# Tuning a minibinder against a PadR family transcriptional regulator

The target is a PadR family transcriptional regulator.

Target sequence: MKRDDRKTIRGKGWKRTTSIALDKYTAISSAILEVLTTEPMSFSDVVRGVKRRVKSFSGSIAWYTITCLRELESQKKIIRHKTKPVGYTKKNS

Starting minibinder: QSEEERREEVRDMAENLVDIFDDMDEDEEEAALELISDFVEILKKLSPDQRKEALEVLEEGAEDSSPKVRELVELLIKLWKASQ

Here is the predicted structure of the unmutated complex.
């Protein structure tokens, strides 16, 4: 794997950044944006939808999903709602 | 991917997991449980040395963290041990 094909991710308030393979970021973030609507979805529902869309993915889909959700939130492409349970929506553009 | 690159990646994931636990809202328990379950499966696939290192990173991170984060890390370790 080429090192210059990575995406650096920093969640709001995190002590450090992490980096993931760019192709994994692209696959998971695209799947998230396809799964999300303006109706709130729980984390588990998002993961289930991502799993249906990313076949043959190597790695923890849950871990990549939460990591990409935090990056998409920082980019203001999604909204994390403080509901019970927490819900995620795509931001209207 | 070399053995050193895999070891570094697992260490980075463990450190990031502590940050994610610390960033989670009180109402994100479902997400925390799913992440714990997935990380237990990752631990099963690691070499004994990589697993020991990953667990040490989690324990060290939990020491400097809130009681909530410590409880989540303790649960992860408990579930890992139960799966043996």
């Amino acid at each position: 794997m080429k090192r210059d094909d990575r995406k650096t991710i920093r969640g709001k308030g995190w002590k450090r950044t992490t980096s993931i393979a760019l192709d994994k970021y692209t696959a998971i973030s695209s799947a998230i944006l396809e799964v999300l609507t303006t109706e709130p979805m729980s984390f588990s529902d998002v993961v289930r939808g991502v799993k249906r869309r990313v076949k043959s993915f190597s790695g923890s889909i849950a871990w990549y999903t939460i990591t990409c959700l935090r990056e998409l939130e920082s980019q203001k492409k999604i909204i994390r709602h403080k509901t019970k349970p927490v819900g995620y929506t795509k931001k209207n553009s | 991917q070399s053995e050193e690159e895999r070891r570094e990646e697992v260490r980075d994931m463990a450190e990031n997991l502590v940050d994610i636990f610390d960033d989670m809202d009180e109402d994100e328990e479902e997400a925390a449980l799913e992440l714990i379950s997935d990380f237990v499966e990752i631990l099963k696939k690691l070499s004994p040395d990589q697993r020991k290192e990953a667990l040490e990173v989690l324990e060290e991170g939990a020491e400097d963290s809130s009681p909530k984060v410590r409880e989540l890390v303790e649960l992860l370790i408990k579930l890992w041990k139960a799966s043996q």

All structures and effects here are computed rather than measured, by comparing predicted interfaces.

## 1. M24Y + D27E + E28N

Grafting M24Y + D27E + E28N onto the starting design loosens its predicted grip. No reliable binding mode emerges. Losing the charge of binder loop residue E28, which pairs with target R70 and R80, is a plausible cause, though it is not isolated here.

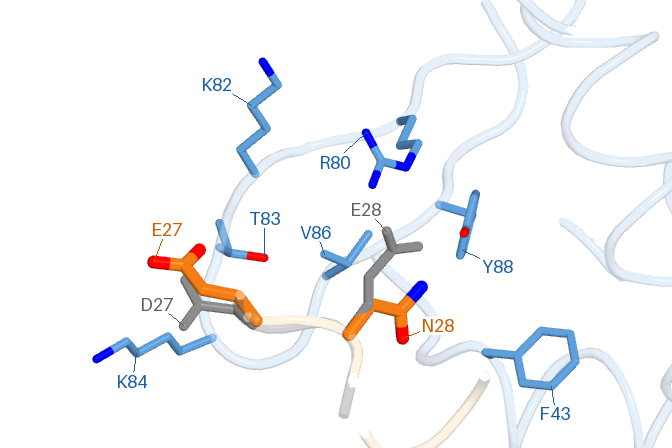
D27E and E28N near target R80, K84 and Y88, with old side chains gray, new ones orange and target residues blue. Each close-up shows one of several predicted models, with close polar atoms joined by dashes; only those that persist from model to model count as bonds in the text.

## 2. E9D + D25T + E28K

E9D + D25T + E28K versus the starting design: predicted to be much weaker. The binder again cannot be placed with certainty. Its loop gives up acids that pair with target R70, R80 and K82, and the new lysine may be repelled there.

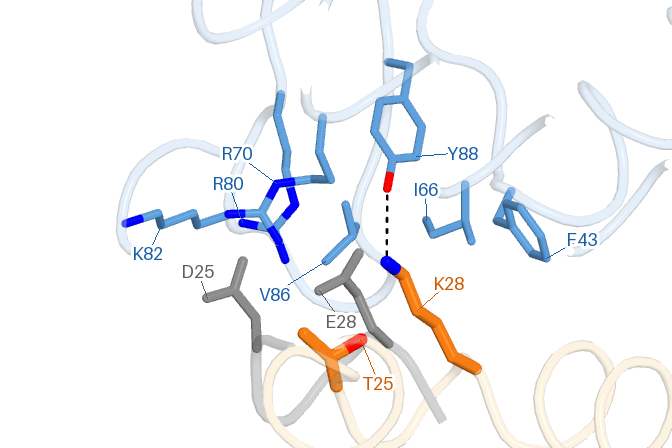
E28K and D25T near target R70, R80 and K82.

## 3. D27K

The D27K mutant is thought to be better able to bind the target, and becomes the best design so far. The loop aspartate rests against target K84, whereas lysine hydrogen-bonds to the target's K82 backbone and touches T83. That bond may explain why a positive residue suits this basic neighborhood.

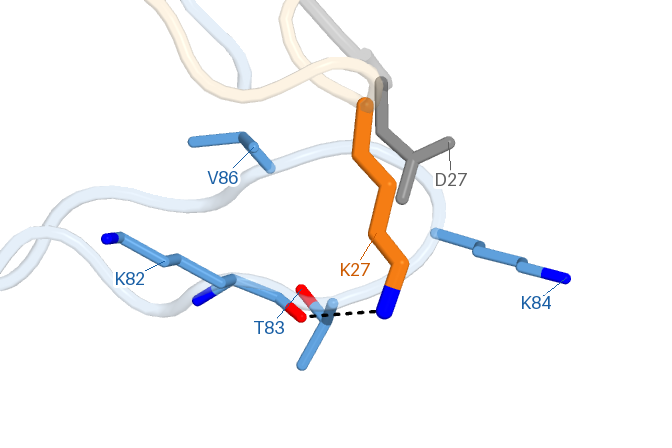
D27K beside target K82, T83 and K84.

## 4. G61Y

With the D27K design as the baseline, G61Y raises predicted affinity and is carried forward. Glycine in helix 3 only grazes target K15, while tyrosine lies against target R16. An aromatic ring is a good partner for arginine's flat, charged tip, and probably adds buried surface.

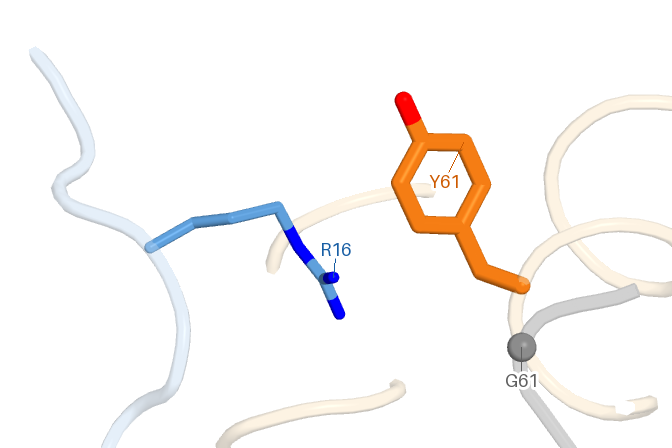
G61Y beside target R16.

## 5. E9D

Grafting E9D onto the best design so far greatly loosens its predicted grip. By now, E9 in helix 1 forms a salt bridge with target K24 and a hydrogen bond with target Y64. Aspartate keeps the charge but holds no lasting contact, apparently because it is one carbon too short.

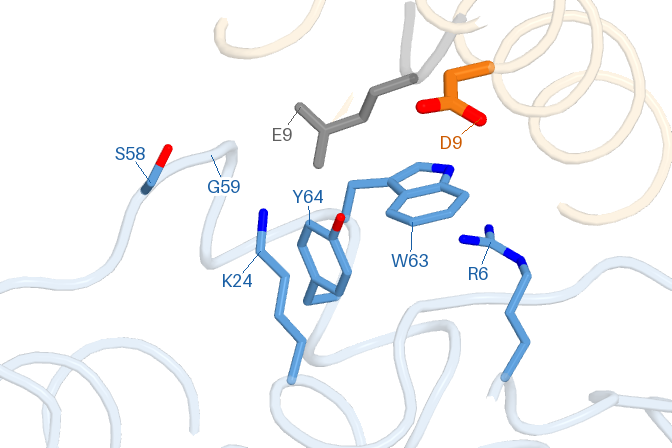
E9D near target K24 and Y64.

## 6. M24L + D25E + K27S

M24L + D25E + K27S versus the best design so far: predicted to be stronger, so all three loop substitutions are kept. Binder D25 only leans on target K82, whereas E25 forms a salt bridge with it and reaches target V86. S27 bonds to the target backbone at T83 instead of K82. L24, like the methionine, only brushes target I66 and R70. This mutant alone cannot apportion the credit.

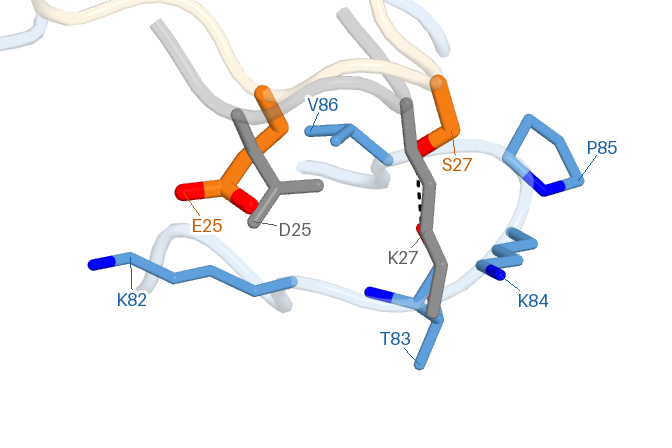
K27S and D25E along target K82, T83, K84 and V86.

## 7. D23T + A31I + S65A

The D23T + A31I + S65A mutant is thought to bind about as well as the best design so far, and is not adopted. At the end of helix 1, threonine trades salt bridges with target R70 and R80 for hydrogen bonds. In helix 2, I31 keeps alanine's contact with target F43 and adds I66. Binder position 65 stays off the interface. Gains and losses may cancel.

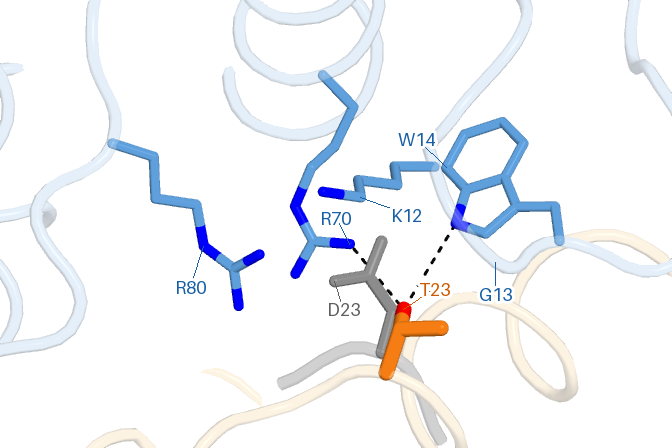
D23T among target W14, R70 and R80.

## 8. E28N

Relative to the best design so far, E28N sharply lowers predicted affinity. The loop glutamate pairs with target R70 and hydrogen-bonds to target Y88. Shorter, neutral asparagine keeps only the contact with target V86, suggesting that this site needs charge, reach or both.

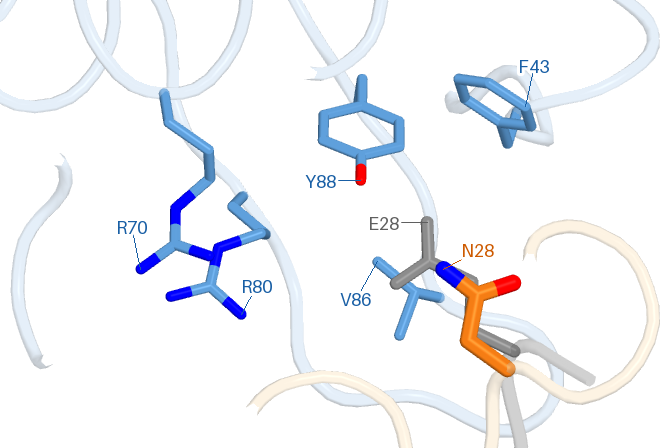
E28N near target R70, V86 and Y88.

## 9. E25D

Grafting E25D onto the best design so far loosens its predicted grip considerably. Aspartate loses the salt bridge to target K82 and scarcely reaches V86. This reversal suggests that the longer acid contributes to mutant 6's gain.

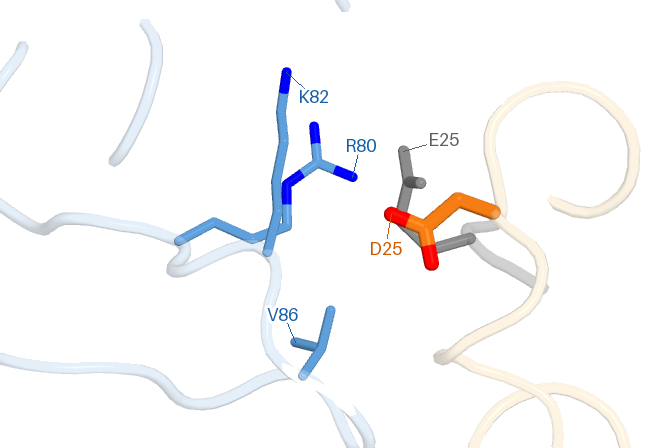
E25D near target R80, K82 and V86.

## 10. I20L

I20L versus the best design so far: predicted to be much weaker. Isoleucine in helix 1 touches both target W14 and I66, while leucine keeps only I66. The two are equal in size and similarly hydrophobic, so the position of the branch probably matters.

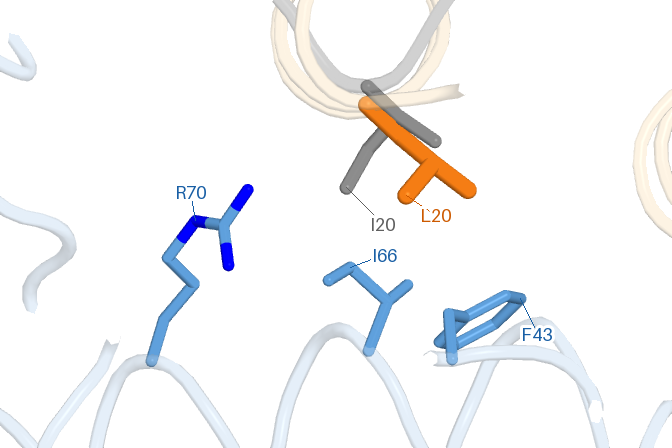
I20L near target F43, I66 and R70, with the old binder laid onto the new pose.

## 11. N16Q

The N16Q mutant is thought to be far less able to bind than the best design so far. Asparagine in helix 1 nestles among target W14, T18 and W63, hydrogen-bonding to W63. Glutamine bonds to target T18 and T67 instead and leaves W14. New hydrogen bonds seemingly cannot replace the snug fit between tryptophans.

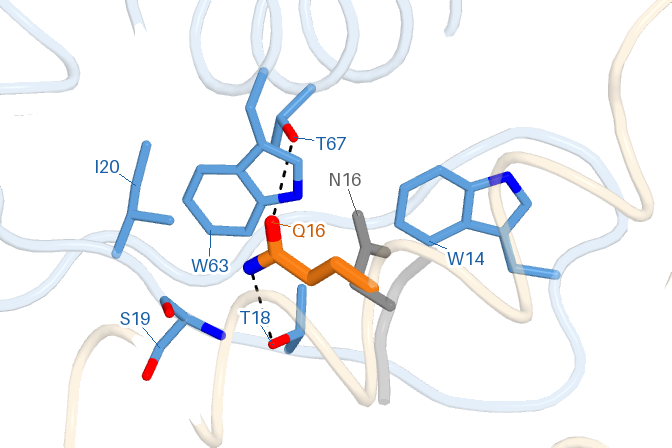
N16Q among target W14, T18, W63 and T67.

## 12. L24A

With the best design so far as the baseline, L24A lowers predicted affinity steeply. Leucine only skims target I66 and R70, and alanine only R70, so direct contacts explain little. Leucine may instead support the binder's loop.

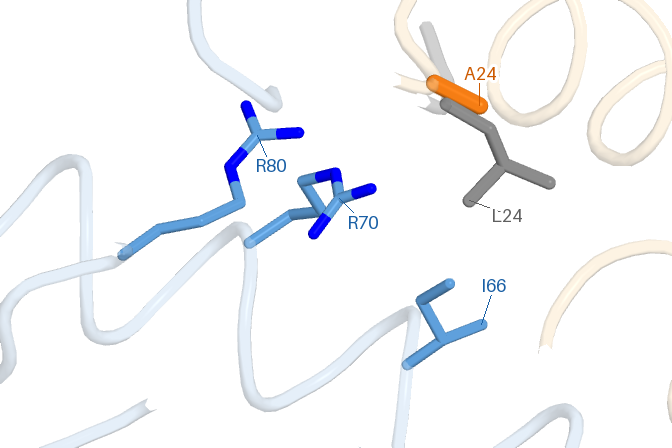
L24A near target I66 and R70.

## 13. L17M + E30R + L35F

Grafting L17M + E30R + L35F onto the best design so far greatly loosens its predicted grip. In helix 2, arginine forfeits E30's hydrogen bonds to target S44 and the backbone of F43 and S44. Phenylalanine retains target W63 but loses L35's contacts with A62 and I66. Binder position 17 stays marginal. Either helix 2 substitution could be costly.

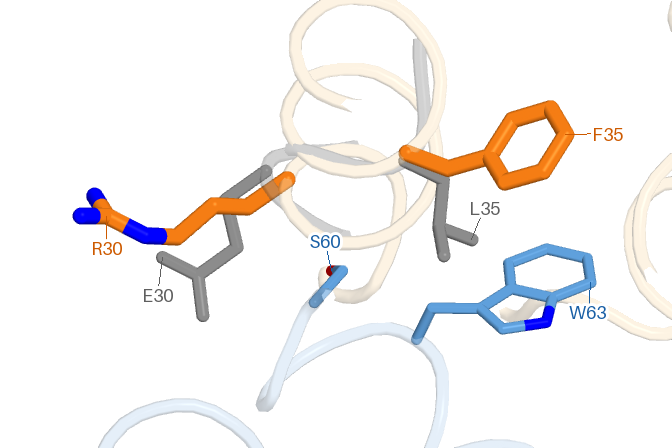
L35F and E30R with target S60 and W63, the old binder laid onto the new pose.

## 14. L35F

L35F alone versus the best design so far: predicted to be much weaker. The ring touches target A62 and W63 but again misses I66, and binder E9 loses its hold on target Y64. A bulky, rigid side chain seems to fit this hydrophobic patch less well than leucine.

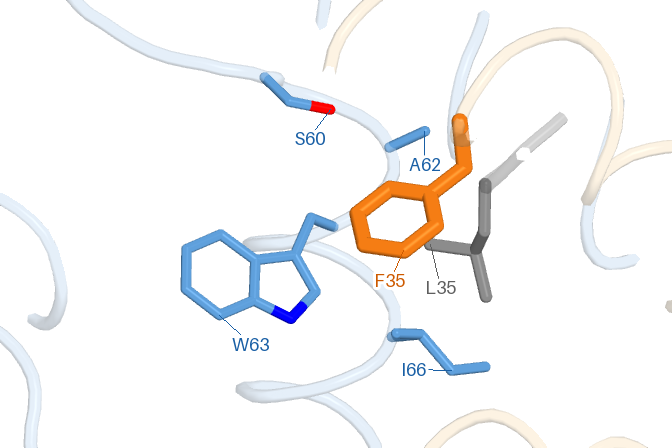
L35F near target A62, W63 and I66.

## 15. E25K + E30Y + A31L

The E25K + E30Y + A31L mutant is thought to be far less able to bind than the best design so far. It has no dependable modelled placement. Possible causes include a lysine facing target K82, the removal of the acid that bonds to target S44, and crowding at target F43.

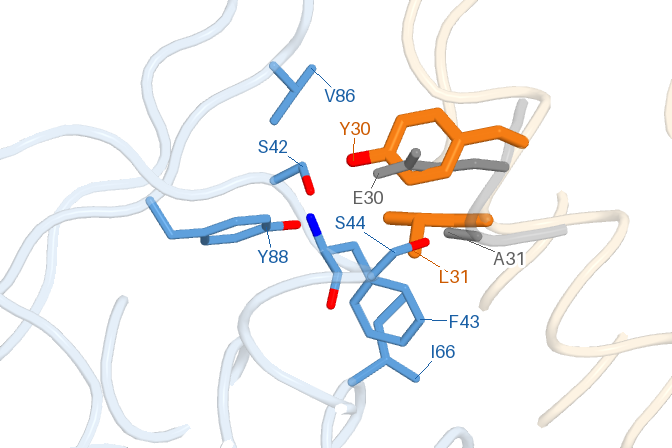
A31L and E30Y near target F43 and S44, with the mutant laid onto the earlier design's pose.

## 16. N16S + D23T + S27N

Relative to the best design so far, N16S + D23T + S27N lowers predicted affinity. The smaller S16 still bonds to target W63 but leaves W14 and T18. Threonine again gives up the salt bridges to target R70 and R80, and N27 bonds to the target backbone at V86 rather than T83. Since mutant 7 tolerates D23T, lost packing at binder position 16 is a reasonable but unproven suspect.

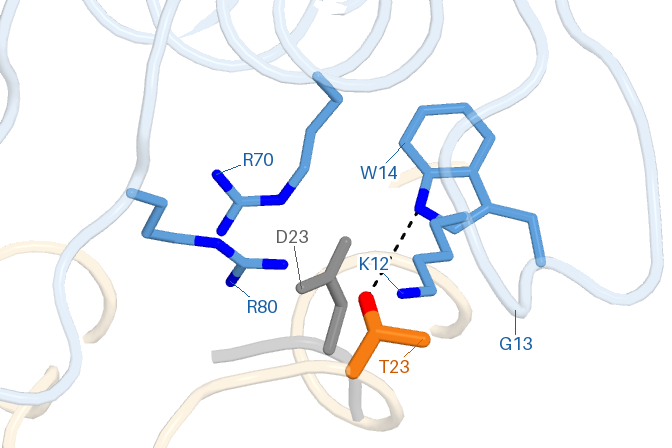
D23T near target G13, W14 and R80.

## 17. D12M + D19T + Y61D

Grafting D12M + D19T + Y61D onto the best design so far loosens its predicted grip. In helix 1, methionine exchanges a salt bridge with target R6 for packing against target I20 and W63. Threonine keeps target W14 but loses D19's bonds to K15 and R16. Binder D61 also lets go of target R16, so releasing that arginine may outweigh the new packing.

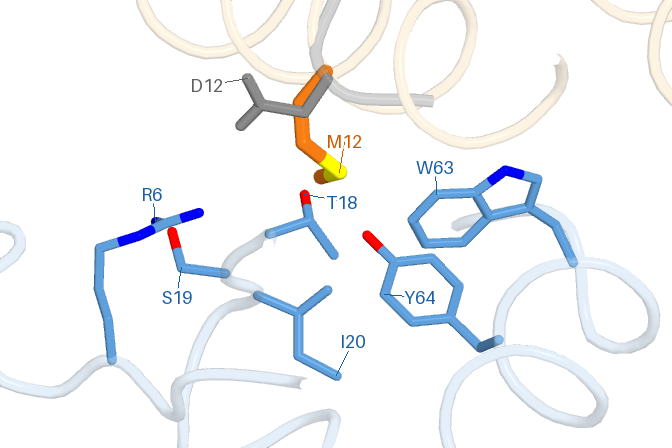
D12M near target R6, I20 and W63.

## 18. D19L + S27L + E28M

D19L + S27L + E28M versus the best design so far: predicted to be much weaker. The binder shifts position, with L19 against target W14, R16 and T18, L27 against target F43, and M28 against target P85. These hydrophobic contacts apparently cannot replace the salt bridges to target R16 and R70.

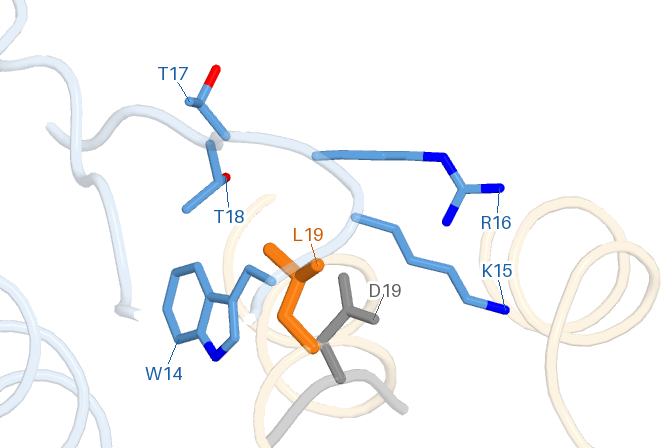
D19L near target W14, R16 and T18.

## What this target wants

Mutant 6 is the best design overall, differing from the start by M24L + D25E + D27S + G61Y. It is predicted to bind far better, with a confidently modelled interface.

Final sequence: QSEEERREEVRDMAENLVDIFDDLEESEEEAALELISDFVEILKKLSPDQRKEALEVLEEYAEDSSPKVRELVELLIKLWKASQ

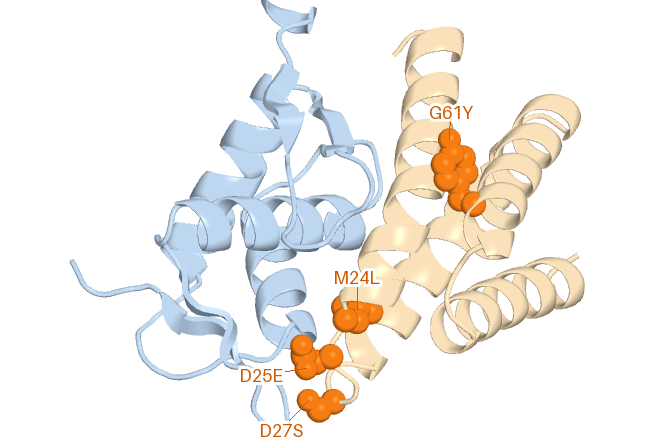
The final complex, with the target pale blue, the binder pale orange and side chains that differ from the start as orange spheres.

The predictions favor a closely fitted core: binder N16 between target W14 and W63, binder I20 against target W14 and I66, and binder L35 on target A62, W63 and I66.

Around that core, they favor acids long enough to reach the target's basic residues. Binder E9, E25 and E28 pair with target K24, K82 and R70, respectively. Binder Y61 helps, probably by covering target R16, and L24 is preferred to alanine despite little direct contact. On weaker evidence, from combined substitutions, binder D19 and E30 are worth keeping, position 27 suits a side chain that bonds to the target backbone, and positions 23 and 31 have some latitude.

The predictions argue against shortening or neutralizing the key glutamates, and probably against reversing their charge. They also discourage reshaping the core, where even I20L and N16Q carry a large computed cost.